# Recognizing a mixed surface on a putative pseudouridine methyltransferase

A surface that mixes nonpolar side chains with charges of both signs poses a double problem: a binder must cover the oily groups while leaving the charged ones with partners or with water. Here that surface belonged to a putative pseudouridine methyltransferase from Gammaproteobacteria, and the binder was a helical minibinder of 83 residues. All structures and binding outcomes were computed, not measured.

Target sequence: MIMRQFLIRAKGAPVDPKKFLASTGVNGHVEYLANVVQQTLLISQGHRADTQLTLVLEKSDNYSRAIEIDGASLGSLSGWQEANILEFFAEVLACGKYLKKDEMVPFIGGVNIRATSFERLVRNYSGKIAMLDPKGSDIRLEPRLEDLLFIMTDHIPMERNTRKYLQRLGARSFSLGPVILHSSQCVALVHNELDRQSN

Starting binder: GREEALFDLNLIASQYAKNAISKGLSDEEIEAYIDEVWEKNKPVVLKQFAEELGGLDPEEQERVAKEIFREVLRRNIEKARAQ

Predicted structure:
Amino acid sequence: MIMRQFLIRAKGAPVDPKKFLASTGVNGHVEYLANVVQQTLLISQGHRADTQLTLVLEKSDNYSRAIEIDGASLGSLSGWQEANILEFFAEVLACGKYLKKDEMVPFIGGVNIRATSFERLVRNYSGKIAMLDPKGSDIRLEPRLEDLLFIMTDHIPMERNTRKYLQRLGARSFSLGPVILHSSQCVALVHNELDRQSN
Amino acid sequence: GREEALFDLNLIASQYAKNAISKGLSDEEIEAYIDEVWEKNKPVVLKQFAEELGGLDPEEQERVAKEIFREVLRRNIEKARAQ
């Protein structure tokens, strides 16, 4: 089965569970991620079983953490409201607090936590990567969007050097239109194009 | 210390407790579930309490950590049932 794949680099998100919870209600930074989760995975009747979402949380003294959510294996959680998602992230972070580099443990079915970095995830990805740019190719004109890893960020924009690095790895750039949007809006638009192509 | 370890453990236990309720487990099934979740989480729980329990030999560390874990998870299941 071809999975839709999204990678969110969250430079501003704490990896310590207590600090993560303390960030709630402060400048909306972690709430940005909850909105991305909602828009990437939720539809009116359940969640997208064909979608994988990885969030790399980087605000740490120790090492970054990737929360990996596989829609195909994801069970039903009580409420996917913003507060529920933020509490859930803290629970996952607590489970993975003591992982050494490259270690992974499962948490709830369909959710893993891994001690890894954005750079390792991208370098180890065997398929094609994509990023969003108003000057990129019009996404509506791409005949086949499947098998792409779409890379986005939290509220902190991707740095120019990181964008150049991704381009050197062969990343394709797509435009969703002339307006710069939040990542939660971007994932919804990417999903719409994929939905139109897959049926 | 212990306060931080318990904070983190209660976070983990909270989600597993909600899962037990949503699965509709009987009292007997809950005891088997607690043992299963302990085995899954044993490495992280031992690390959470390593500072407090490090003076004990390994078998006692595991025994004490397991009892802490079981008590915390049972308490979270009771809390989830009340909600």

Each step tested one binder substitution against the baseline, the best design up to that point.

## 1. Y16L

Y16, on the binder's first helix, lay against target F107 and I108 and hydrogen-bonded to the F107 backbone. Swapped into the baseline, Y16L impaired predicted binding. Leucine made no lasting contact, probably because it is shorter and lacks both ring and hydroxyl.

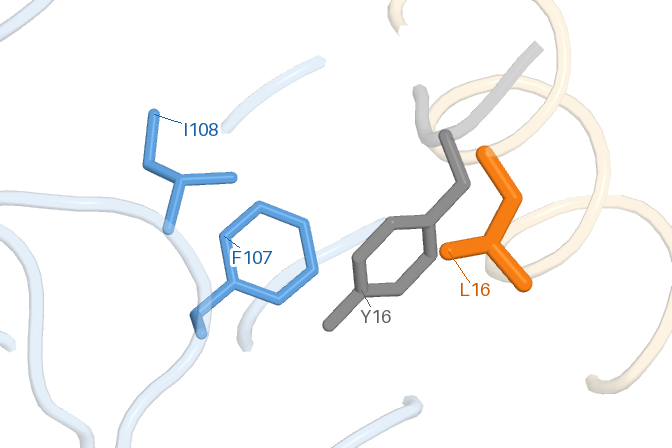
Y16L beside target F107 and I108, with the old side chain gray, the new one orange and target residues blue. Throughout, dashed lines are the polar contacts of just the one model drawn; the text goes by what most predictions agree on, which may be fewer bonds.

## 2. D8H

D8, also on the first helix, formed a salt bridge with target K97. The predicted verdict on D8H was much worse. No reliable binding arrangement emerged, but the loss of the negative charge facing K97 was a plausible cause.

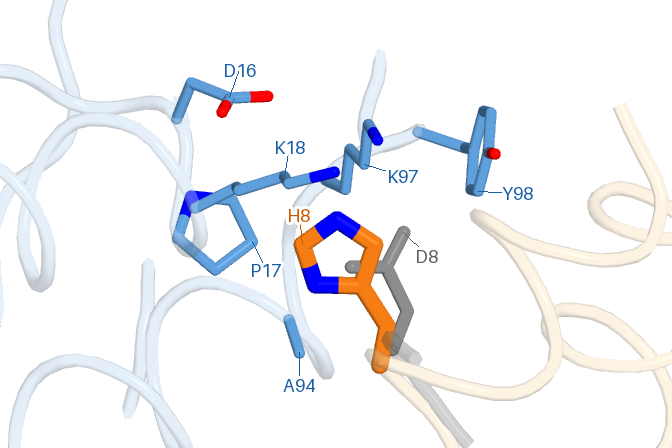
D8H laid onto the earlier pose, near target A94, K97 and Y98.

## 3. E4K

One turn away, binder E4 also paired with target K97, while lying near the like charge of target D16. Compared with the baseline, E4K was predicted to bind far more weakly. Lysine found no steady partner, suggesting that attraction to K97 had outweighed repulsion from D16.

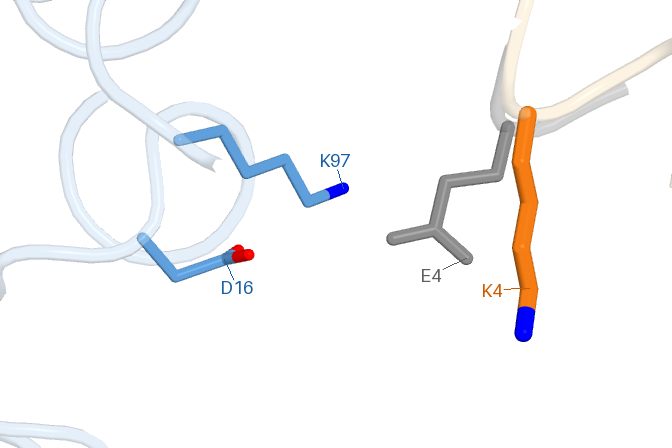
E4K with target D16 and K97.

## 4. L11F

L11, midway along the first helix, nestled among target L21, A90, E91 and A94. Introducing L11F left a much weaker predicted binder. The complex could not be modelled with confidence; the rigid ring may have been too large for the space.

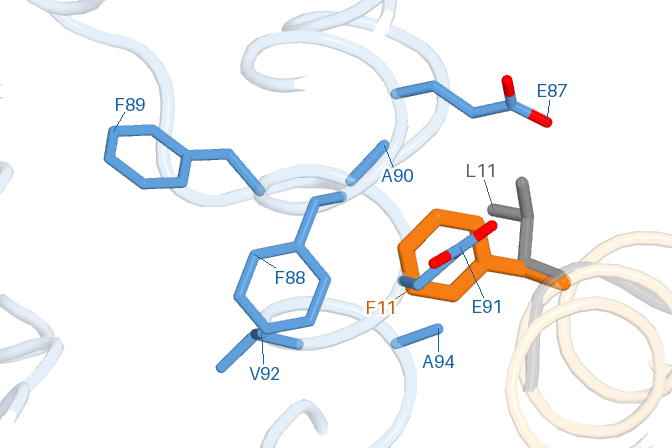
L11F laid onto the earlier pose, near target A90, E91 and A94.

## 5. N19Y

N19, farther along that helix, only grazed target I108. N19Y sharply reduced predicted binding. Tyrosine made no persistent contact, and so small a change in contacts did not explain the penalty.

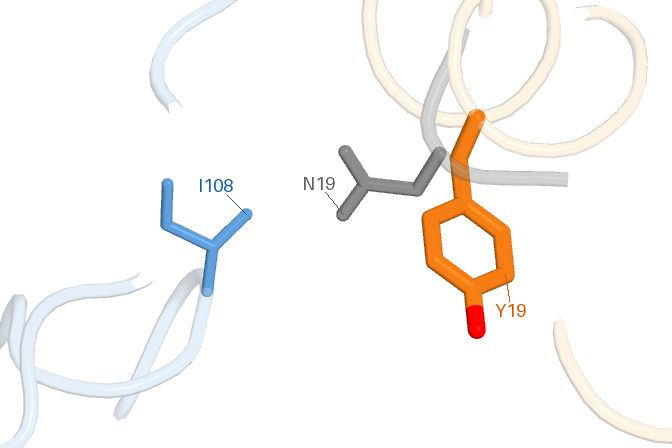
N19Y beside target I108.

## 6. E4R

E4R put arginine in place of the binder glutamate that bridged to target K97. The predicted result was far worse. No dependable pose was found, but as with lysine, a positive charge near K97 was the likely liability.

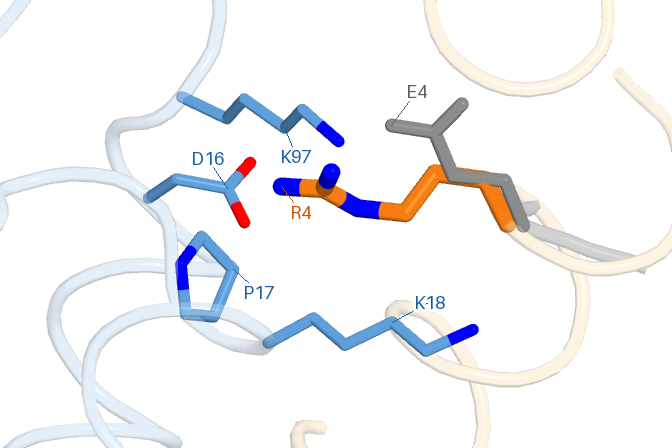
E4R laid onto the earlier pose, near target D16, K18 and K97.

## 7. K47E

K47, on the binder's second helix, rested against target Y98. The K47E variant and the baseline were predicted to bind about equally, so lysine stayed. Glutamate also leaned on Y98, suggesting that this contact relied on the carbon chain the two residues share.

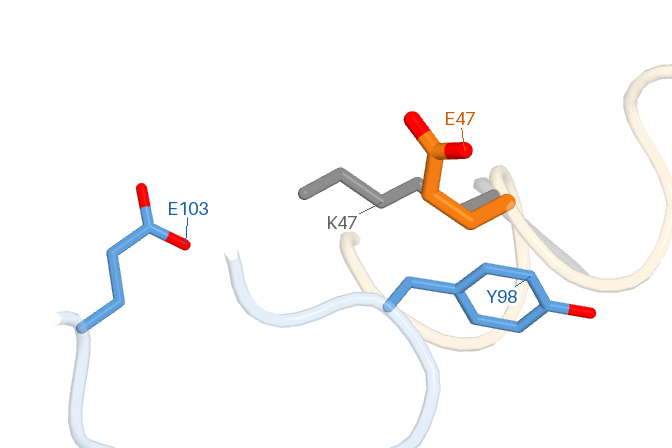
K47E with target Y98 and E103.

## 8. Q15K

Q15, on the first helix, touched target F88, F107 and I108. Substituting Q15K gave a much weaker binder in the prediction. Lysine met E91 and F107 but left F88 and I108, and that lost packing probably mattered.

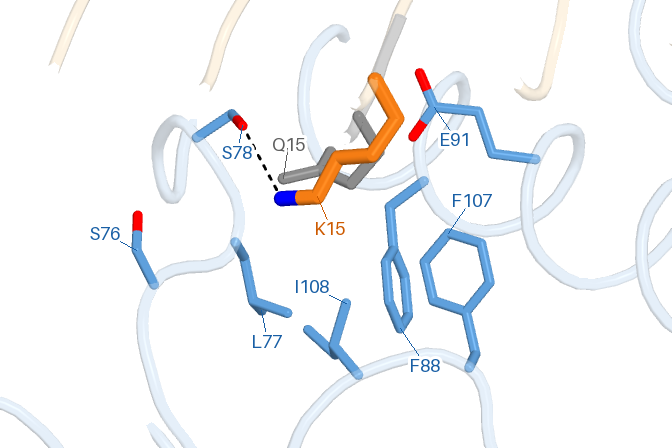
Q15K among target F88, E91, F107 and I108.

## 9. Q15V

Q15V placed a short, branched side chain where glutamine had met the same three target residues. It greatly impaired modelled binding. Valine touched E91, F107 and I108 but missed F88, as lysine had. Its poor helix propensity may have added to the cost.

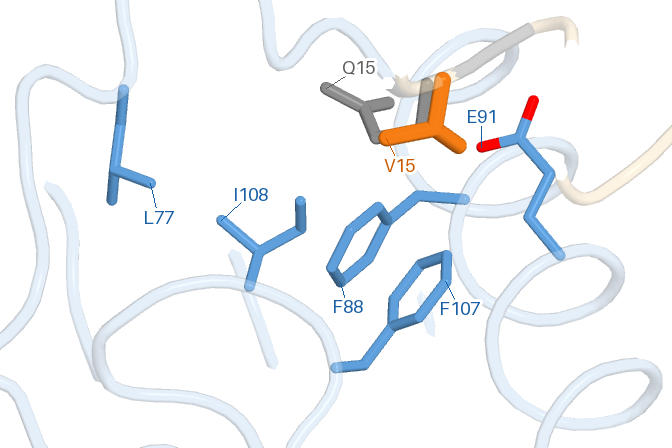
Q15V among target F88, E91, F107 and I108.

## 10. K47R

K47R exchanged the binder lysine lying on target Y98 for arginine. The predicted verdict was better, and the variant became the baseline. Arginine kept that packing, hydrogen-bonded to the Y98 backbone and formed a salt bridge with target E103. Its broad guanidinium group apparently served both partners at once. Elsewhere, binder D8 gained packing against target K97.

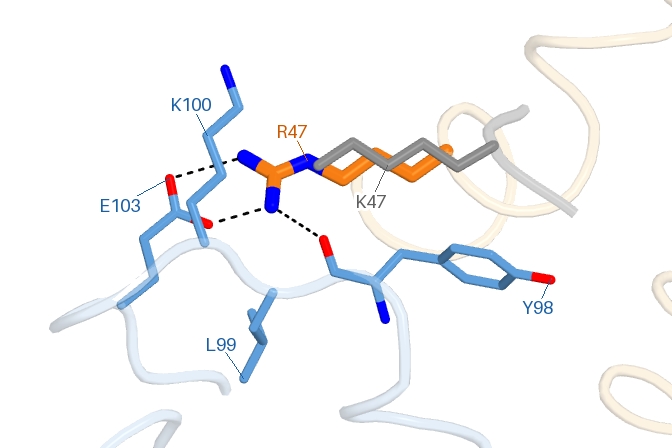
K47R with target Y98, K100 and E103.

## 11. R47H

R47H replaced the binder arginine that engaged target Y98 and E103. Against the new baseline, the variant was predicted to bind far more weakly. Histidine still touched Y98 but lost both polar links, probably for lack of reach and charge. The added packing of binder D8 also disappeared.

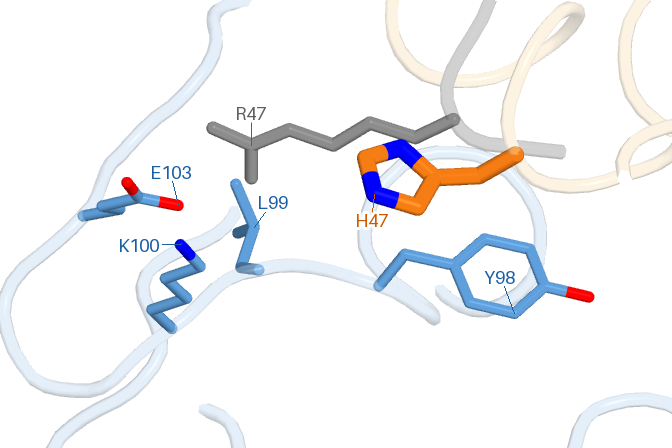
R47H with target Y98, K100 and E103.

## 12. D8V

Binder D8 now both packed against target K97 and paired with its charge. Introducing D8V left a far weaker predicted binder. No trustworthy pose resulted, as with histidine, which suggested a need for the carboxylate that both replacements lacked.

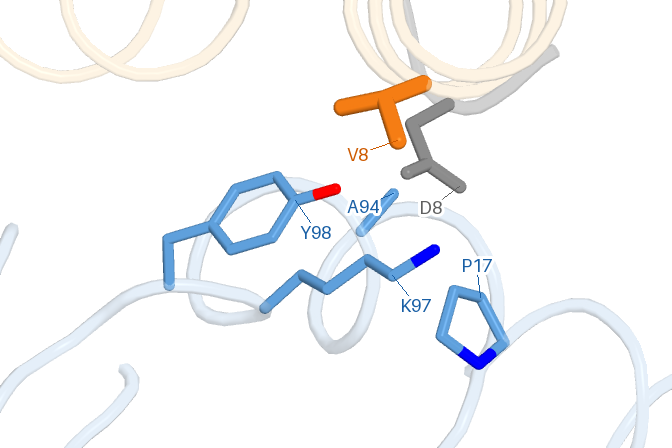
D8V laid onto the earlier pose, near target A94, K97 and Y98.

## 13. S14A

S14, on the first helix, lightly brushed target E87 and E91. S14A left predicted binding essentially unchanged, and serine was retained. Alanine still skimmed E91, so the hydroxyl seemed to contribute little.

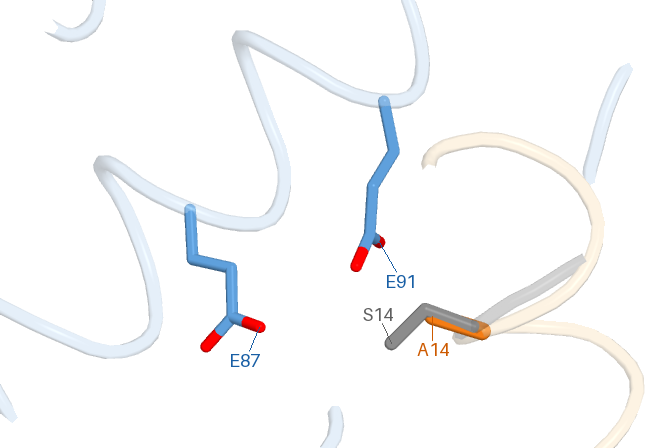
S14A beside target E87 and E91.

## 14. Q15R

Q15R put arginine in place of the binder glutamine lying against target F88, F107 and I108. The predicted result was better, and this variant became the baseline. Arginine preserved that packing, hydrogen-bonded to target S78, and both packed and formed a salt bridge with target E91. These gains apparently outweighed the loss of a hydrogen bond from binder K40 to the target's F107 backbone.

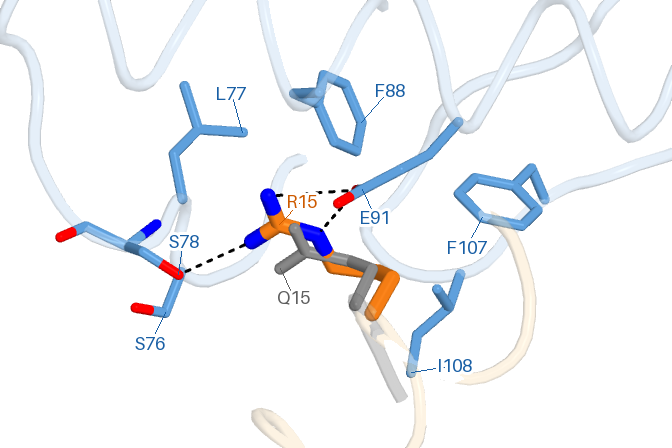
Q15R among target S78, F88, E91, F107 and I108.

## 15. Y33A

Y33, on the second helix, had no sustained contact with the target. Compared with the baseline, Y33A was predicted to bind much more weakly. Alanine made no contact either, but binder I12 and Y16 lost their packing on target F107, although binder K40 regained its hydrogen bond. The tyrosine may have braced the binder's helices from behind the interface.

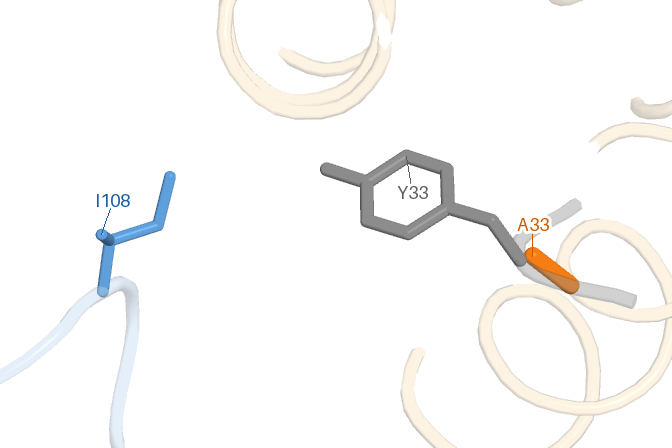
Y33A with target I108.

## 16. R15K

R15K kept the positive charge of the binder arginine that spanned target S78, F88, E91, F107 and I108. The substitution left a much weaker predicted binder. Lysine hydrogen-bonded to S78 and the target's S76 backbone and still touched F107 and I108, but lost F88 and E91. Binder Y16 also slipped off F107. Charge alone seemed insufficient without arginine's flat, extended head.

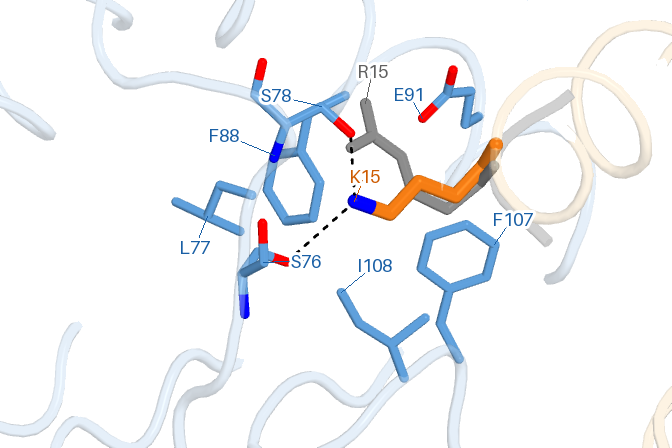
R15K among target S76, S78, F88, E91, F107 and I108.

## 17. E4Q

E4Q neutralized the binder glutamate near target D16 and K97 while preserving its shape. It impaired predicted binding. Glutamine only brushed target K18, K97 and Y98, with no salt bridge. Removing the charge appeared costly, though less so than reversing it.

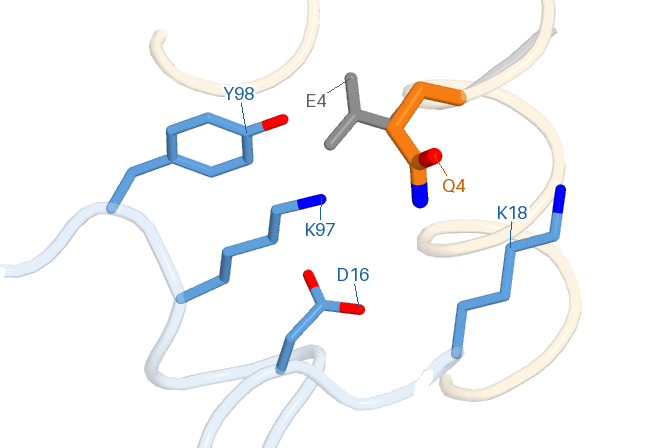
E4Q with target D16, K18, K97 and Y98.

## What the target favored

The best design carried K47R and Q15R and was predicted to bind far better than the start, with a confidently modelled interface.

Final binder: GREEALFDLNLIASRYAKNAISKGLSDEEIEAYIDEVWEKNKPVVLRQFAEELGGLDPEEQERVAKEIFREVLRRNIEKARAQ

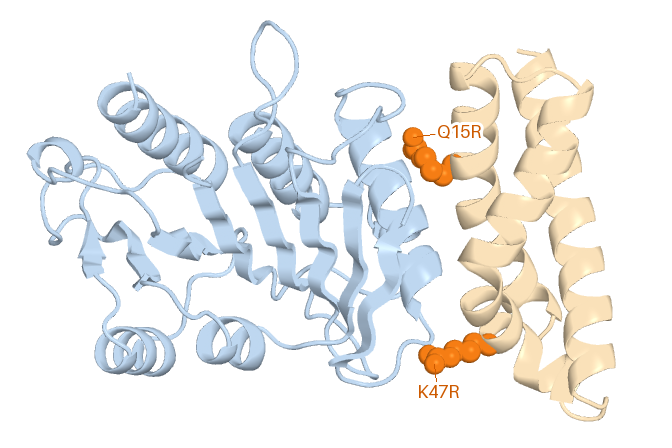
The final complex, with the target pale blue, the binder pale orange and the substituted side chains as orange spheres.

The predictions favored a nonpolar stripe along the binder's first helix, with F7, L11 and I12 covering target L21, A90, A94 and C95, and Y16 lying on F107. Binder V44 and Q48 extended the contact to target C95 and Y98, and binder K18 paired with target E87. Of these binder positions only 11 and 16 were varied, where leucine and tyrosine respectively were preferred.

Around that stripe, the models favored acids at binder positions 4 and 8, facing target K97. They also favored arginine at 15 and 47, where one side chain could pack on an aromatic residue, donate a hydrogen bond and pair with target E91 or E103. Lysine was no equivalent at either position.

The predictions argued against removing or reversing those acidic charges, placing a bulky ring at binder position 11 or 19, and trimming Y33, which appeared to support the interface without touching the target.